The target was a DUF1857-domain-containing protein from the fungal family Atheliaceae. Its binding site centred on a helical stretch near the C-terminus, acidic at one end and more hydrophobic at the other, beside a strand and a proline-rich loop from near the N-terminus.

Target sequence: MTKYSLSFTSPINPPQAYPPLSHTQVWNGLMRKCRRPQDFLGVLADCHILREDANGMKRILLFKPGMGPPSNQATEVLTFHGQTTIDILLVEAGNLMTQTISRGRGADELYLTYTFTGEFLDIAEGTAHALEKGRLLTSELDQVVPETIELIRAWVGIGEL

The binder was a 119-residue nanobody that started as: QVQLVESGGGLVQAGGSLRLSCAASGSILGIIAMGWYRQAPGKQRELVAAIFSREPDIYADSVKGRFTISRDNAKNTVYLQMNSLKPGDTAVYYCNLQKEIRGQPQYYWGQGTQVTVSS

The predicted pose of the binder on its target:
């Protein structure tokens, strides 16, 4: 069993970013991604939202054949903490992804942070497999955070947010 | 540290086609997204299309079905195929690139290329 605890942060409104994003625009963009994860994750065939309200969501992820767990599905419970934080709990494995919008001191100074914590029972500690998995998770976090920000910026730029 | 050079603009009749190119050179690791913006005289710069490493392509409603963004990774070049051009497409078109290295985002803009669509 190998445990991982990883995070990555990018500024949302660095110099020369156009247009600048508001807190609400970033939040609405994160919510848009939550409702259709299959549009952004190539391993997914579909997503069934079982419930959603202002405080959270429960969804079933359906994987393409051969691309997921043996059942080809996973259950996620999302918790929305105001318009600041989204927790995404993978029920079967207990892995947690947290997405947080934070303010800095400047008027438009915002940051997006993703944090992943999880355990993989099928990955032996101290092995090459465990090191490679850690590298892949790190690379994914480093890419998905800035990519999500720029996707949201593009949605704002075309008037969809 | 990144230079963007647009080309392919010009004068074209309504209903015609143009292909814009934007070649990126310099330090090109960590590219998140590239895109095309346009600005007509007296108007604000508007996003036309964006292409990402892993996210779906984005198009403004006014160009959906007529314009296609694409990228040649070997050449670090993004293209905008513009079909069925209308006089309202007349603008300076700017290439844009976003990259990120170790949490430090960087944004780059080209100098622009003029597209003029005559009726």
């Amino acid at each position: 069993m190998t445990k991982y605890s990883l995070s990555f942060t990018s500024p949302i409104n660095p110099p020369q970013a156009y247009p600048p994003l508001s807190h609400t625009q970033v939040w609405n963009g994160l919510m848009r991604k939550c409702r259709r994860p299959q549009d952004f994750l190539g391993v997914l065939a579909d997503c069934h939202i079982l419930r959603e309200d202002a405080n959270g969501m429960k969804r079933i992820l359906l994987f393409k054949p051969g691309m997921g767990p043996p059942s080809n599905q996973a259950t996620e419970v999302l918790t929305f903490h105001g318009q600041t934080t989204i927790d995404i709990l993978l029920v079967e494995a207990g892995n947690l992804m947290t997405q947080t919008i934070s303010r800095g001191r400047g008027a438009d100074e915002l940051y997006l942070t993703y944090t992943f914590t999880g355990e993989f029972l099928d990955i032996a500690e101290g092995t090459a497999h465990a090191l490679e998995k850690g590298r892949l998770l790190t690379s994914e976090l480093d890419q998905v955070v800035p990519e999500t920000i720029e996707l949201i910026r593009a949605w704002v730029g075309i008037g969809e947010l | 540290q990144v230079q963007l050079v647009e080309s392919g603009g010009g004068l074209v009749q309504a209903g015609g086609s143009l292909r814009l190119s934007c070649a990126a050179s310099g330090s090109i690791l960590g590219i998140i997204a590239m895109g095309w913006y346009r600005q007509a005289p007296g108007k604000q710069r508007e996003l036309v299309a964006a292409i990402f490493s892993r996210e779906p392509d984005i198009y403004a409603d006014s160009v959906k079905g007529r314009f296609t963004i694409s990228r040649d990774n070997a050449k670090n070049t993004v293209y905008l195929q513009m079909n069925s051009l209308k006089p309202g497409d007349t603008a300076v078109y700017y290439c844009n690139l976003q990259k990120e290295i170790r949490g430090q985002p960087q944004y780059y803009w080209g100098q622009g290329t003029q597209v003029t669509v005559s009726s």

Every structure and outcome here was computed, and none was measured at the bench. Numbering runs sequentially along each chain and follows no antibody scheme.

In the starting model, the binder's CDR1 and CDR2 lay along the target's helical stretch from Glu140 to Ile158, while CDR3 reached between that stretch and the N-terminal segment. The framework also took part, with Tyr37 and Arg45 meeting target Tyr18, and Leu47 resting on target Ala154, Gly157 and Ile158.

## Candidate 1: position 56

The first candidate had lysine in place of Pro56, a CDR2 residue that only grazed target Asp39. The substitution was predicted to weaken binding relative to the starting design and was dropped. Lysine merely brushed target Asp39 and Trp155, while binder Arg54 lost its packing against target Gln143. Proline's rigidity may have helped to shape the loop.

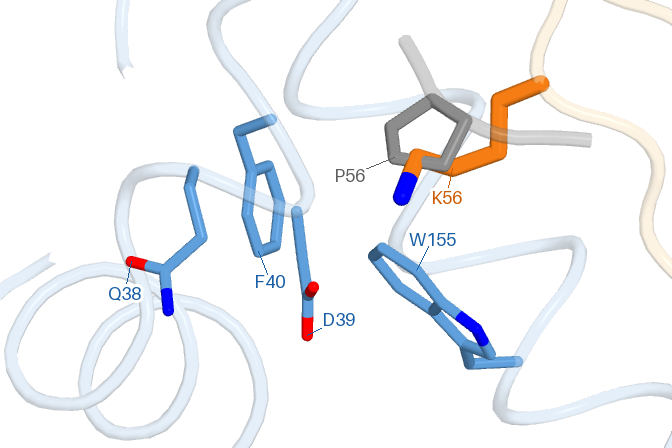
Lysine (orange) in place of binder Pro56 (gray), with target Gln38, Asp39, Phe40 and Trp155 in blue. The close-ups each come from a single predicted structure, whose polar contacts are dashed; the discussion ignores those that don't recur across predictions.

## Candidate 2: positions 52, 54, 56 and 58

Here CDR2 carried leucine in place of Phe52, isoleucine in place of Arg54, alanine in place of Pro56 and valine in place of Ile58. On the target, Phe52 had covered Glu150 and Leu151, Arg54 had formed salt bridges with Glu140 and Glu147, Pro56 had skimmed Asp39, and Ile58 had touched Ala154, Trp155 and Ile158.

Modelling suggested that the binder lost much of its affinity, so the starting design stood. The pose shifted, the salt bridges vanished, and valine fell short of target Trp155. Lost charge pairing was a plausible cause, though the four effects could not be separated.

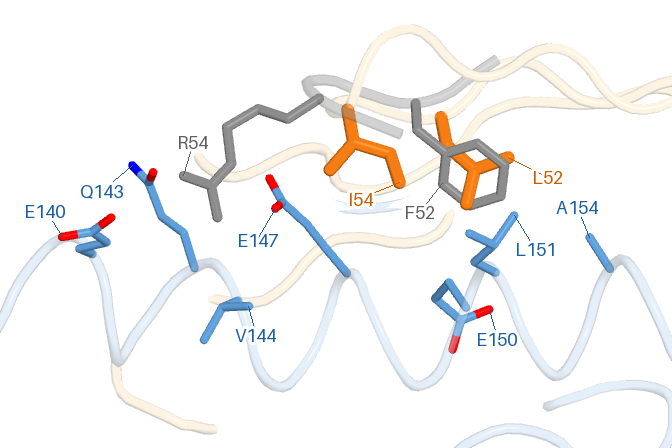
Isoleucine in place of Arg54 and leucine in place of Phe52, with target Glu140, Glu147, Glu150 and Leu151.

## Candidate 3: position 52

Methionine in place of Phe52 altered just the side chain lying over target Glu150 and Leu151. By the prediction, this probably impaired binding, and it was not kept. Methionine reached the same residues, although binder Arg54 no longer rested on target Gln143. A flat, rigid ring may have fitted the helix surface better than a flexible chain.

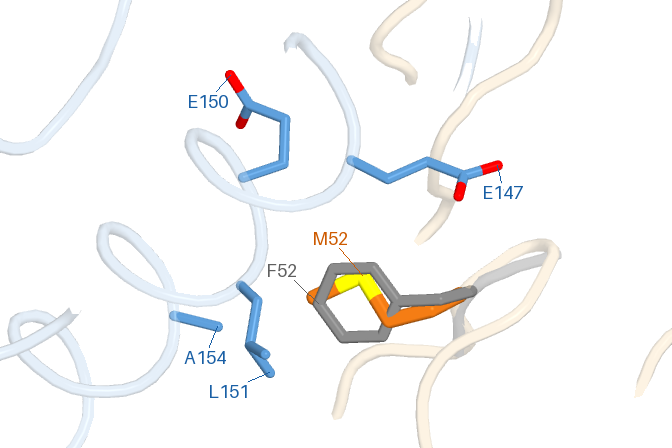
Methionine in place of Phe52, with target Glu147, Glu150, Leu151 and Ala154.

## Candidate 4: position 107

Next came histidine in place of Tyr107 in CDR3. The tyrosine had lain against target Pro14, Gln16, Ala17 and Glu150, with hydrogen bonds to Glu150 and Arg153. Our model estimated that the substitution boosted binding, making this the best design so far.

Histidine kept the hydrogen bond to target Glu150 and the contacts with Gln16 and Ala17, gave up Pro14, and now met Arg153 through packing. Its smaller polar ring perhaps sat more comfortably between loop and helix.

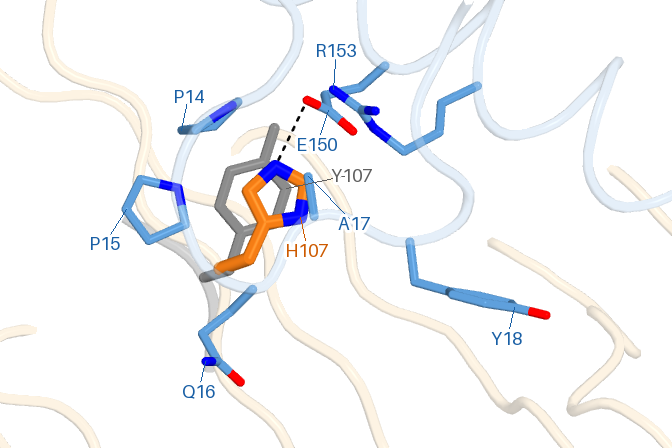
Histidine in place of Tyr107, with target Pro14, Gln16, Ala17, Glu150 and Arg153.

## Candidate 5: positions 55, 59, 98 and 100

The His107 design then received tryptophan in place of Glu55, leucine in place of Tyr59, and asparagine in place of both Gln98 and Glu100. On the target, Glu55 had touched Phe40 near the like-charged Glu147, Tyr59 had grazed Ile158, Gln98 had met Glu150, and Glu100 had rested on Pro146.

The computed binding outlook was strongly negative, and the set was discarded. Yet tryptophan spread over target Asp39, Phe40, Leu41 and Leu151, and the other three kept their partners, with Asn100 adding a hydrogen bond to the backbone of target Asp142. Binder Arg54 lost its packing on target Gln143, but the contacts hardly explained so large a drop.

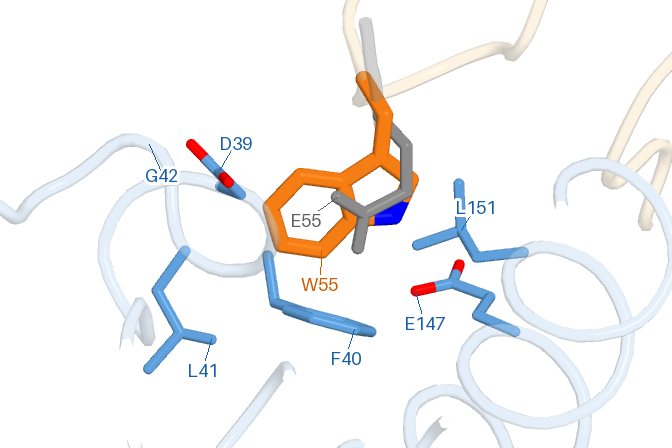
Tryptophan in place of Glu55, with target Asp39, Phe40, Leu41 and Leu151.

## Candidate 6: positions 32, 52, 54 and 58

This candidate had leucine in place of both Ile32 and Phe52, lysine in place of Arg54 and tyrosine in place of Ile58. The old residues had lined the target helix: Ile32 of CDR1 on Pro146, Glu147 and Glu150, Phe52 around Leu151, Arg54 at Glu140 and Glu147, and Ile58 on Ala154 and Ile158.

In our calculations, the combination was predicted to weaken binding greatly, and it was dropped. No reliable pose emerged from which to read contacts. Lysine's shorter reach or tyrosine's bulk might have contributed.

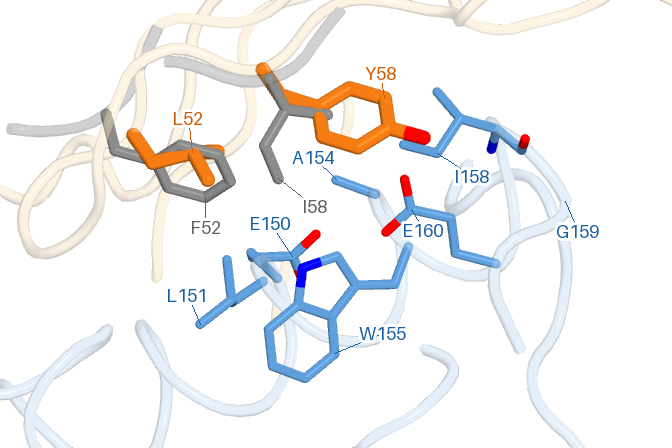
Tyrosine in place of Ile58 and leucine in place of Phe52, laid onto the earlier pose, with target Leu151, Ala154, Trp155 and Ile158.

## Candidate 7: position 100

Leucine in place of Glu100 removed a CDR3 charge that had sat against target Pro146. Modelling suggested a large loss of affinity, so glutamate stayed. Leucine touched the same proline, leaving the result unexplained by contacts. The glutamate may have supported the loop's conformation or suited a partly solvated position.

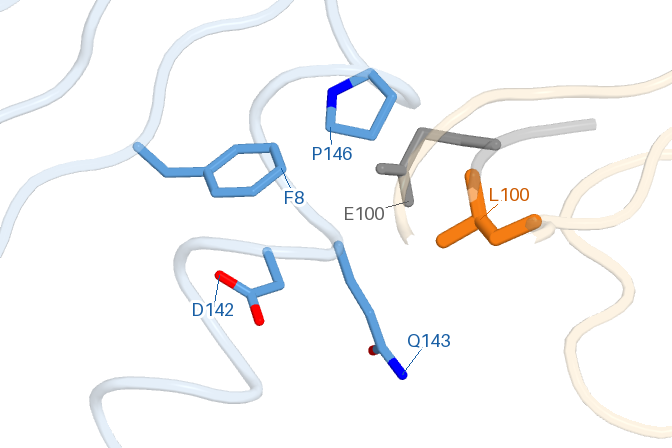
Leucine in place of Glu100, with target Phe8, Asp142, Gln143 and Pro146.

## Candidate 8: positions 52, 54, 56 and 107

The substitutions were tyrosine in place of Phe52, asparagine in place of Arg54, arginine in place of Pro56 and glutamine in place of His107. On the target, Phe52 had covered Glu150, Leu151 and Ala154, Arg54 had paired with Glu140 and Glu147, Pro56 had brushed Asp39, and His107 had hydrogen-bonded to Glu150.

Together they probably impaired binding severely, according to the model, and none was retained. The binder could not be placed with confidence. Losing arginine's charge was one possible cause among several.

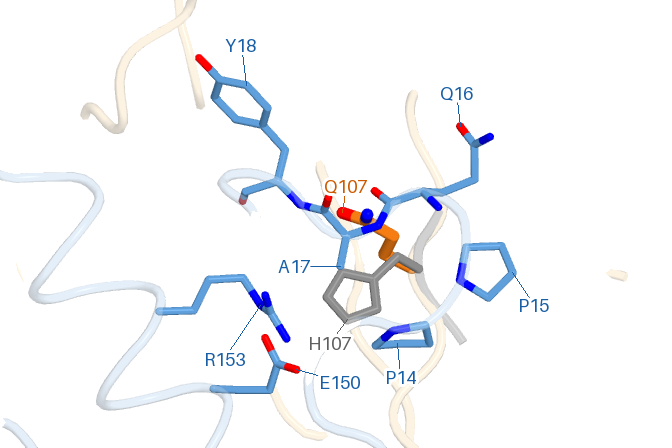
Glutamine in place of His107, laid onto the earlier pose, with target Gln16, Ala17, Glu150 and Arg153.

## Candidate 9: position 105

Threonine in place of Pro105 changed a CDR3 residue nestled against target Pro11 and Pro14. Our model estimated that binding was about the same, and proline was retained. Threonine kept only the contact with target Pro14, which suggested that touching Pro11 contributed little.

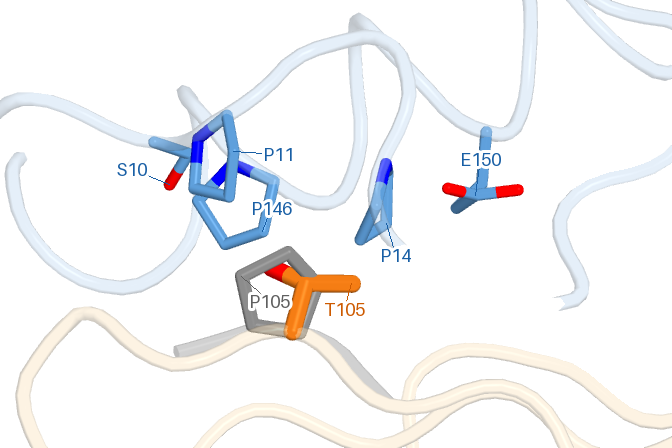
Threonine in place of Pro105, with target Ser10, Pro11 and Pro14.

## Candidate 10: positions 54, 55, 58 and 100

This one combined lysine in place of Arg54, aspartate in place of Glu55, threonine in place of Ile58 and arginine in place of Glu100. Arg54 had bridged target Glu140 and Glu147, while the others had touched target Phe40, the Ala154 and Ile158 patch, and Pro146, respectively.

The predicted outlook for binding was far poorer, and the His107 design stood. There was no trustworthy pose to inspect. A positive charge at position 54 was apparently not enough alongside these other changes.

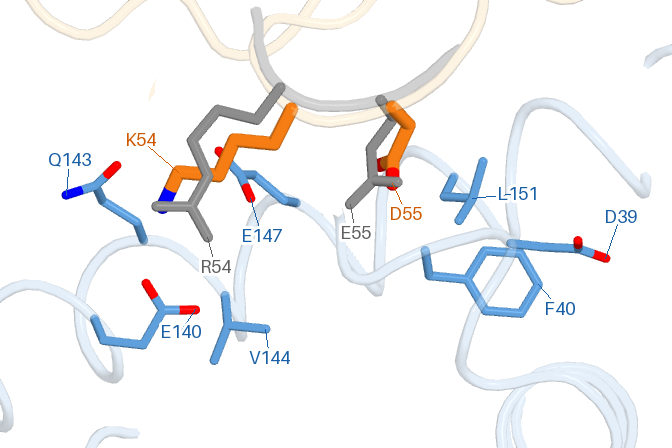
Aspartate in place of Glu55 and lysine in place of Arg54, laid onto the earlier pose, with target Phe40, Glu140 and Glu147.

## Candidate 11: positions 54, 55, 100 and 103

Leucine in place of both Arg54 and Glu100 came with aspartate in place of both Glu55 and Gly103. On the target, Arg54 had held Glu140 and Glu147, Glu100 had met Pro146, Glu55 had met Phe40, and Gly103 of CDR3 had skimmed Phe8, Thr9 and Pro11.

The set was predicted to weaken binding sharply and was rejected. Leu54 lay against target Gln143 and Glu147, with a backbone hydrogen bond to the latter but no salt bridges. Asp55 also made a backbone hydrogen bond to target Glu147, with the like charges still close. Leu100 stayed on target Pro146, and Asp103 reached target Phe8. The more negative binder plausibly suited this acidic surface less well.

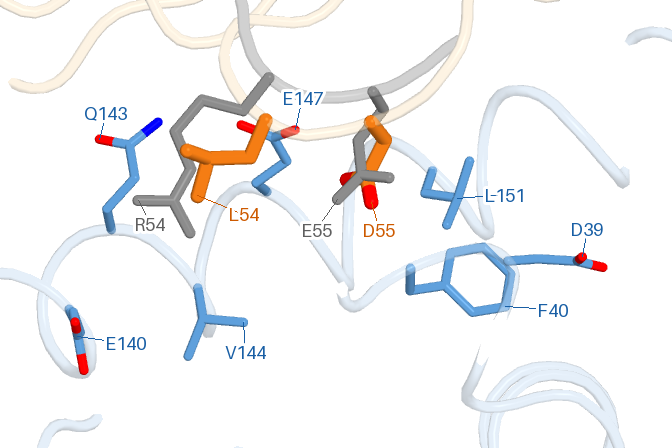
Leucine in place of Arg54 and aspartate in place of Glu55, with target Glu140, Gln143, Glu147 and Leu151.

## Candidate 12: positions 32, 54, 56 and 103

All three loops changed, with threonine in place of Ile32, valine in place of Arg54, leucine in place of Pro56 and lysine in place of Gly103. Ile32 and Arg54 had engaged the target helix around Glu147, whereas Pro56 and Gly103 had made only glancing contacts.

Modelling suggested that affinity fell steeply, and the candidate was set aside. Its pose was uncertain, but valine could not have replaced arginine's salt bridges, and threonine offered less hydrophobic surface than isoleucine.

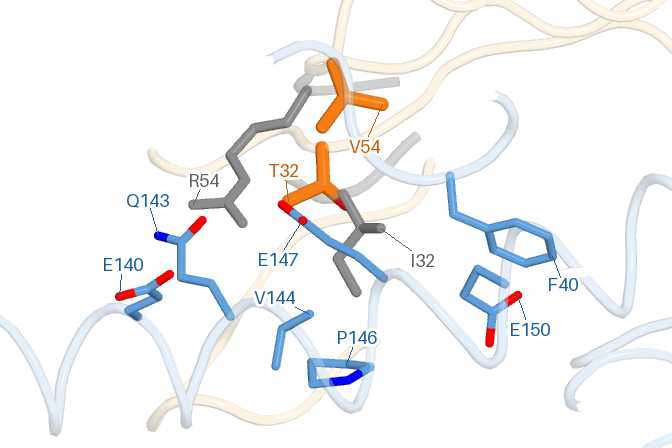
Valine in place of Arg54 and threonine in place of Ile32, laid onto the earlier pose, with target Glu140, Pro146, Glu147 and Glu150.

## Candidate 13: position 54

Asparagine in place of Arg54 was the only substitution. Besides pairing with target Glu140 and Glu147, the arginine had packed against and hydrogen-bonded to Gln143. As computed, the change probably impaired binding greatly, so arginine remained.

Asparagine lost all these partners and only grazed target Gly42. A short, neutral amide presumably lacked both the reach and the charge to span the glutamates.

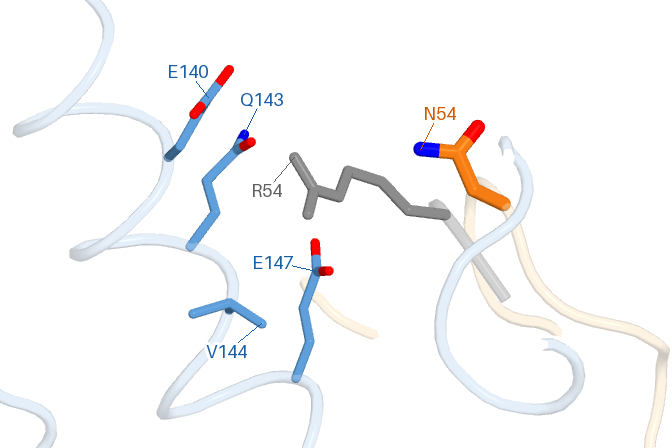
Asparagine in place of Arg54, with target Glu140, Gln143, Val144 and Glu147.

## Candidate 14: positions 32, 58, 98 and 103

This candidate had leucine in place of both Ile32 and Ile58, serine in place of Gln98 and lysine in place of Gly103. On the target, Ile32 had touched Pro146, Glu147 and Glu150, Ile58 had covered Ala154 and Ile158, Gln98 had met Glu150, and Gly103 had skimmed the strand near Phe8.

Our model estimated that the combination boosted binding, and it became the best design so far. Leu32 and Ser98 kept their predecessors' partners, Leu58 added target Trp155, and Lys103 lay on target Phe8 while forming a salt bridge with Asp142. Elsewhere, binder Phe52 and Arg54 stopped packing on target Glu150 and Gln143, respectively, and binder Glu55 no longer crowded the charge of target Glu147. The new salt bridge and wider hydrophobic contact were plausible contributors, but no substitution could be credited alone.

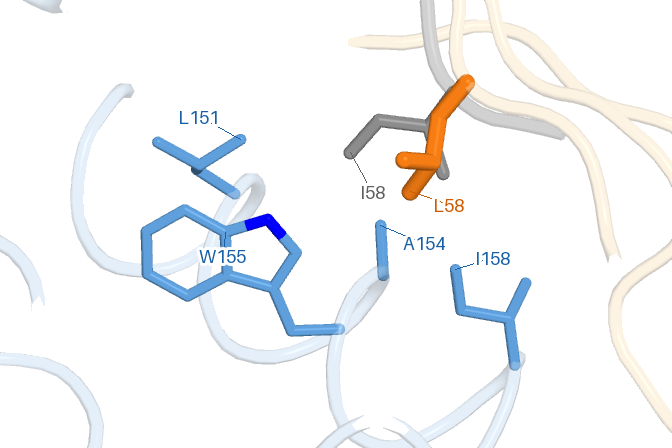
Leucine in place of Ile58, with target Leu151, Ala154, Trp155 and Ile158.

## Candidate 15: positions 32, 58, 59 and 100

That design received phenylalanine in place of Leu32, glutamine in place of Leu58, aspartate in place of Tyr59 and isoleucine in place of Glu100. Leu32 and Glu100 had shared target Pro146, while Leu58 had covered target Ala154, Trp155 and Ile158, with Tyr59 at the edge.

The modelled binding outlook was heavily negative, and nothing was carried forward. Without a dependable pose the cause stayed open, although polar groups beside a hydrophobic patch and the loss of Glu100 were both suspects.

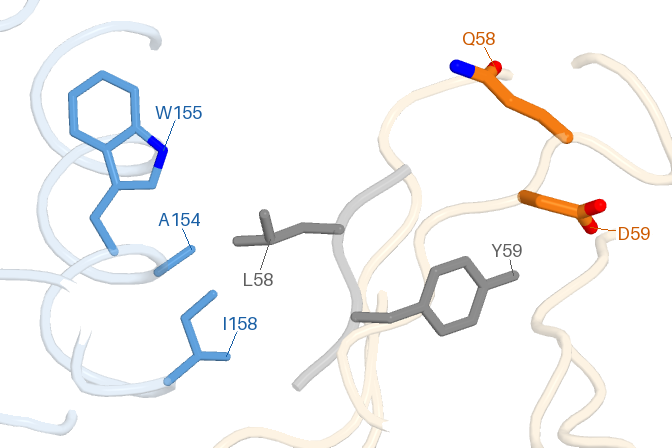
Glutamine in place of Leu58 and aspartate in place of Tyr59, laid onto the earlier pose, with target Ala154, Trp155 and Ile158.

## Candidate 16: position 54

Asparagine in place of Arg54 recurred, now in the design from candidate 14, where arginine still bridged target Glu140 and Glu147. It was predicted to weaken binding greatly and was dropped.

This time asparagine touched and hydrogen-bonded to target Glu147, but binder Leu32 lost that glutamate and binder Leu58 lost target Ile158. A neutral hydrogen bond seemed a poor exchange for the salt bridges, even with Lys103 present.

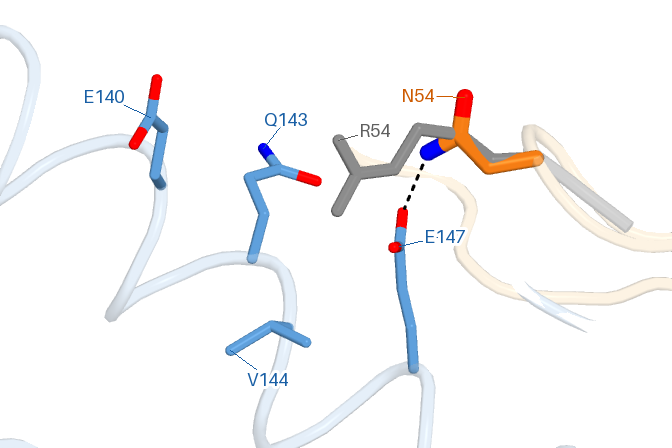
Asparagine in place of Arg54, alongside target Glu140, Gln143, Val144 and Glu147.

## Candidate 17: positions 32, 52, 55 and 100

Here the binder had asparagine in place of Leu32, tyrosine in place of Phe52, arginine in place of Glu55 and isoleucine in place of Glu100. On the target, Leu32 had met Pro146, Glu147 and Glu150, Phe52 had covered Leu151 and Ala154, Glu55 had touched Phe40 and Leu151, and Glu100 had rested on Pro146.

Modelling suggested a major loss of affinity, leaving the best design so far unchanged. No convincing pose was found. Added polarity at positions 32 and 52 may have cost packing, and Glu100 was again missing.

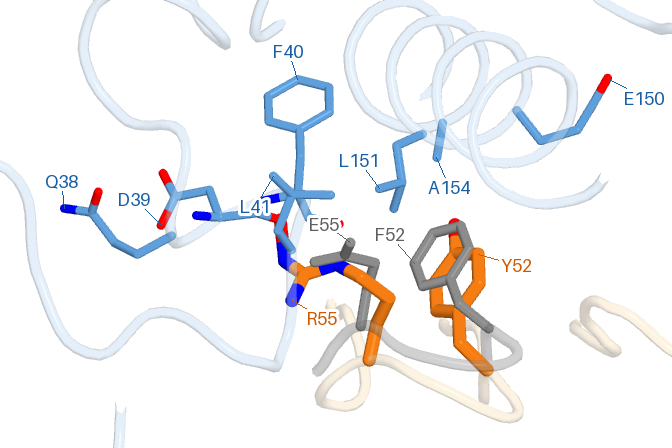
Arginine in place of Glu55 and tyrosine in place of Phe52, with target Asp39, Phe40, Leu151 and Ala154.

## The final design and the target's preferences

The best design overall was candidate 14, which differed from the start by Leu32, Leu58, Ser98, Lys103 and His107. It was predicted to bind far better than the starting nanobody, with a confidently modelled interface.

Final sequence: QVQLVESGGGLVQAGGSLRLSCAASGSILGILAMGWYRQAPGKQRELVAAIFSREPDLYADSVKGRFTISRDNAKNTVYLQMNSLKPGDTAVYYCNLSKEIRKQPQHYWGQGTQVTVSS

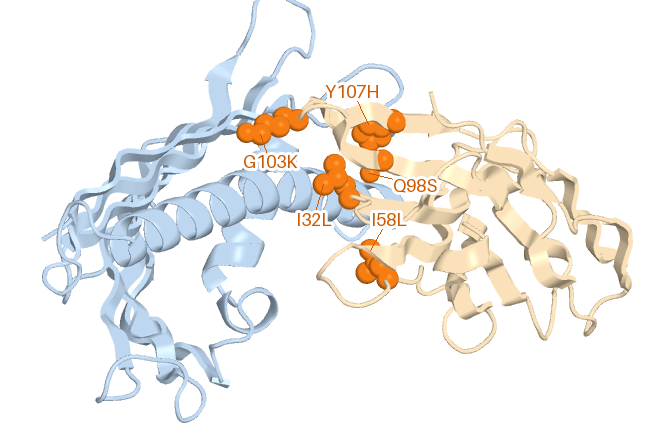
The whole final complex, with the target pale blue, the binder pale orange and the side chains that differ from the start as orange spheres.

Most clearly, the predictions favored arginine at binder position 54, spanning target Glu140 and Glu147. Every candidate without it fared far worse, although only asparagine was tried alone. Single substitutions also favored phenylalanine over methionine at 52, against target Leu151, and histidine over tyrosine at 107, hydrogen-bonded to target Glu150. Binder Pro56 and Glu100 were worth keeping despite their sparse contacts, whereas position 105 tolerated threonine.

As a group, the predictions favored aliphatic leucines at 32 and 58 along the helix, a small serine at 98, and lysine at 103 beside target Asp142. Framework residues Tyr37, Arg45 and Trp109 around target Tyr18, and Leu47 near target Ile158, completed the main interface but were never varied.

The changes to avoid were removing Arg54, putting a hydrophobic residue in place of Glu100 and, on evidence from combinations only, making position 32 or 58 polar. Overall, the models favored a binder that offered long, positive side chains to the acidic end of the helical stretch, nonpolar ones to its hydrophobic end, and a compact polar ring where helix met loop.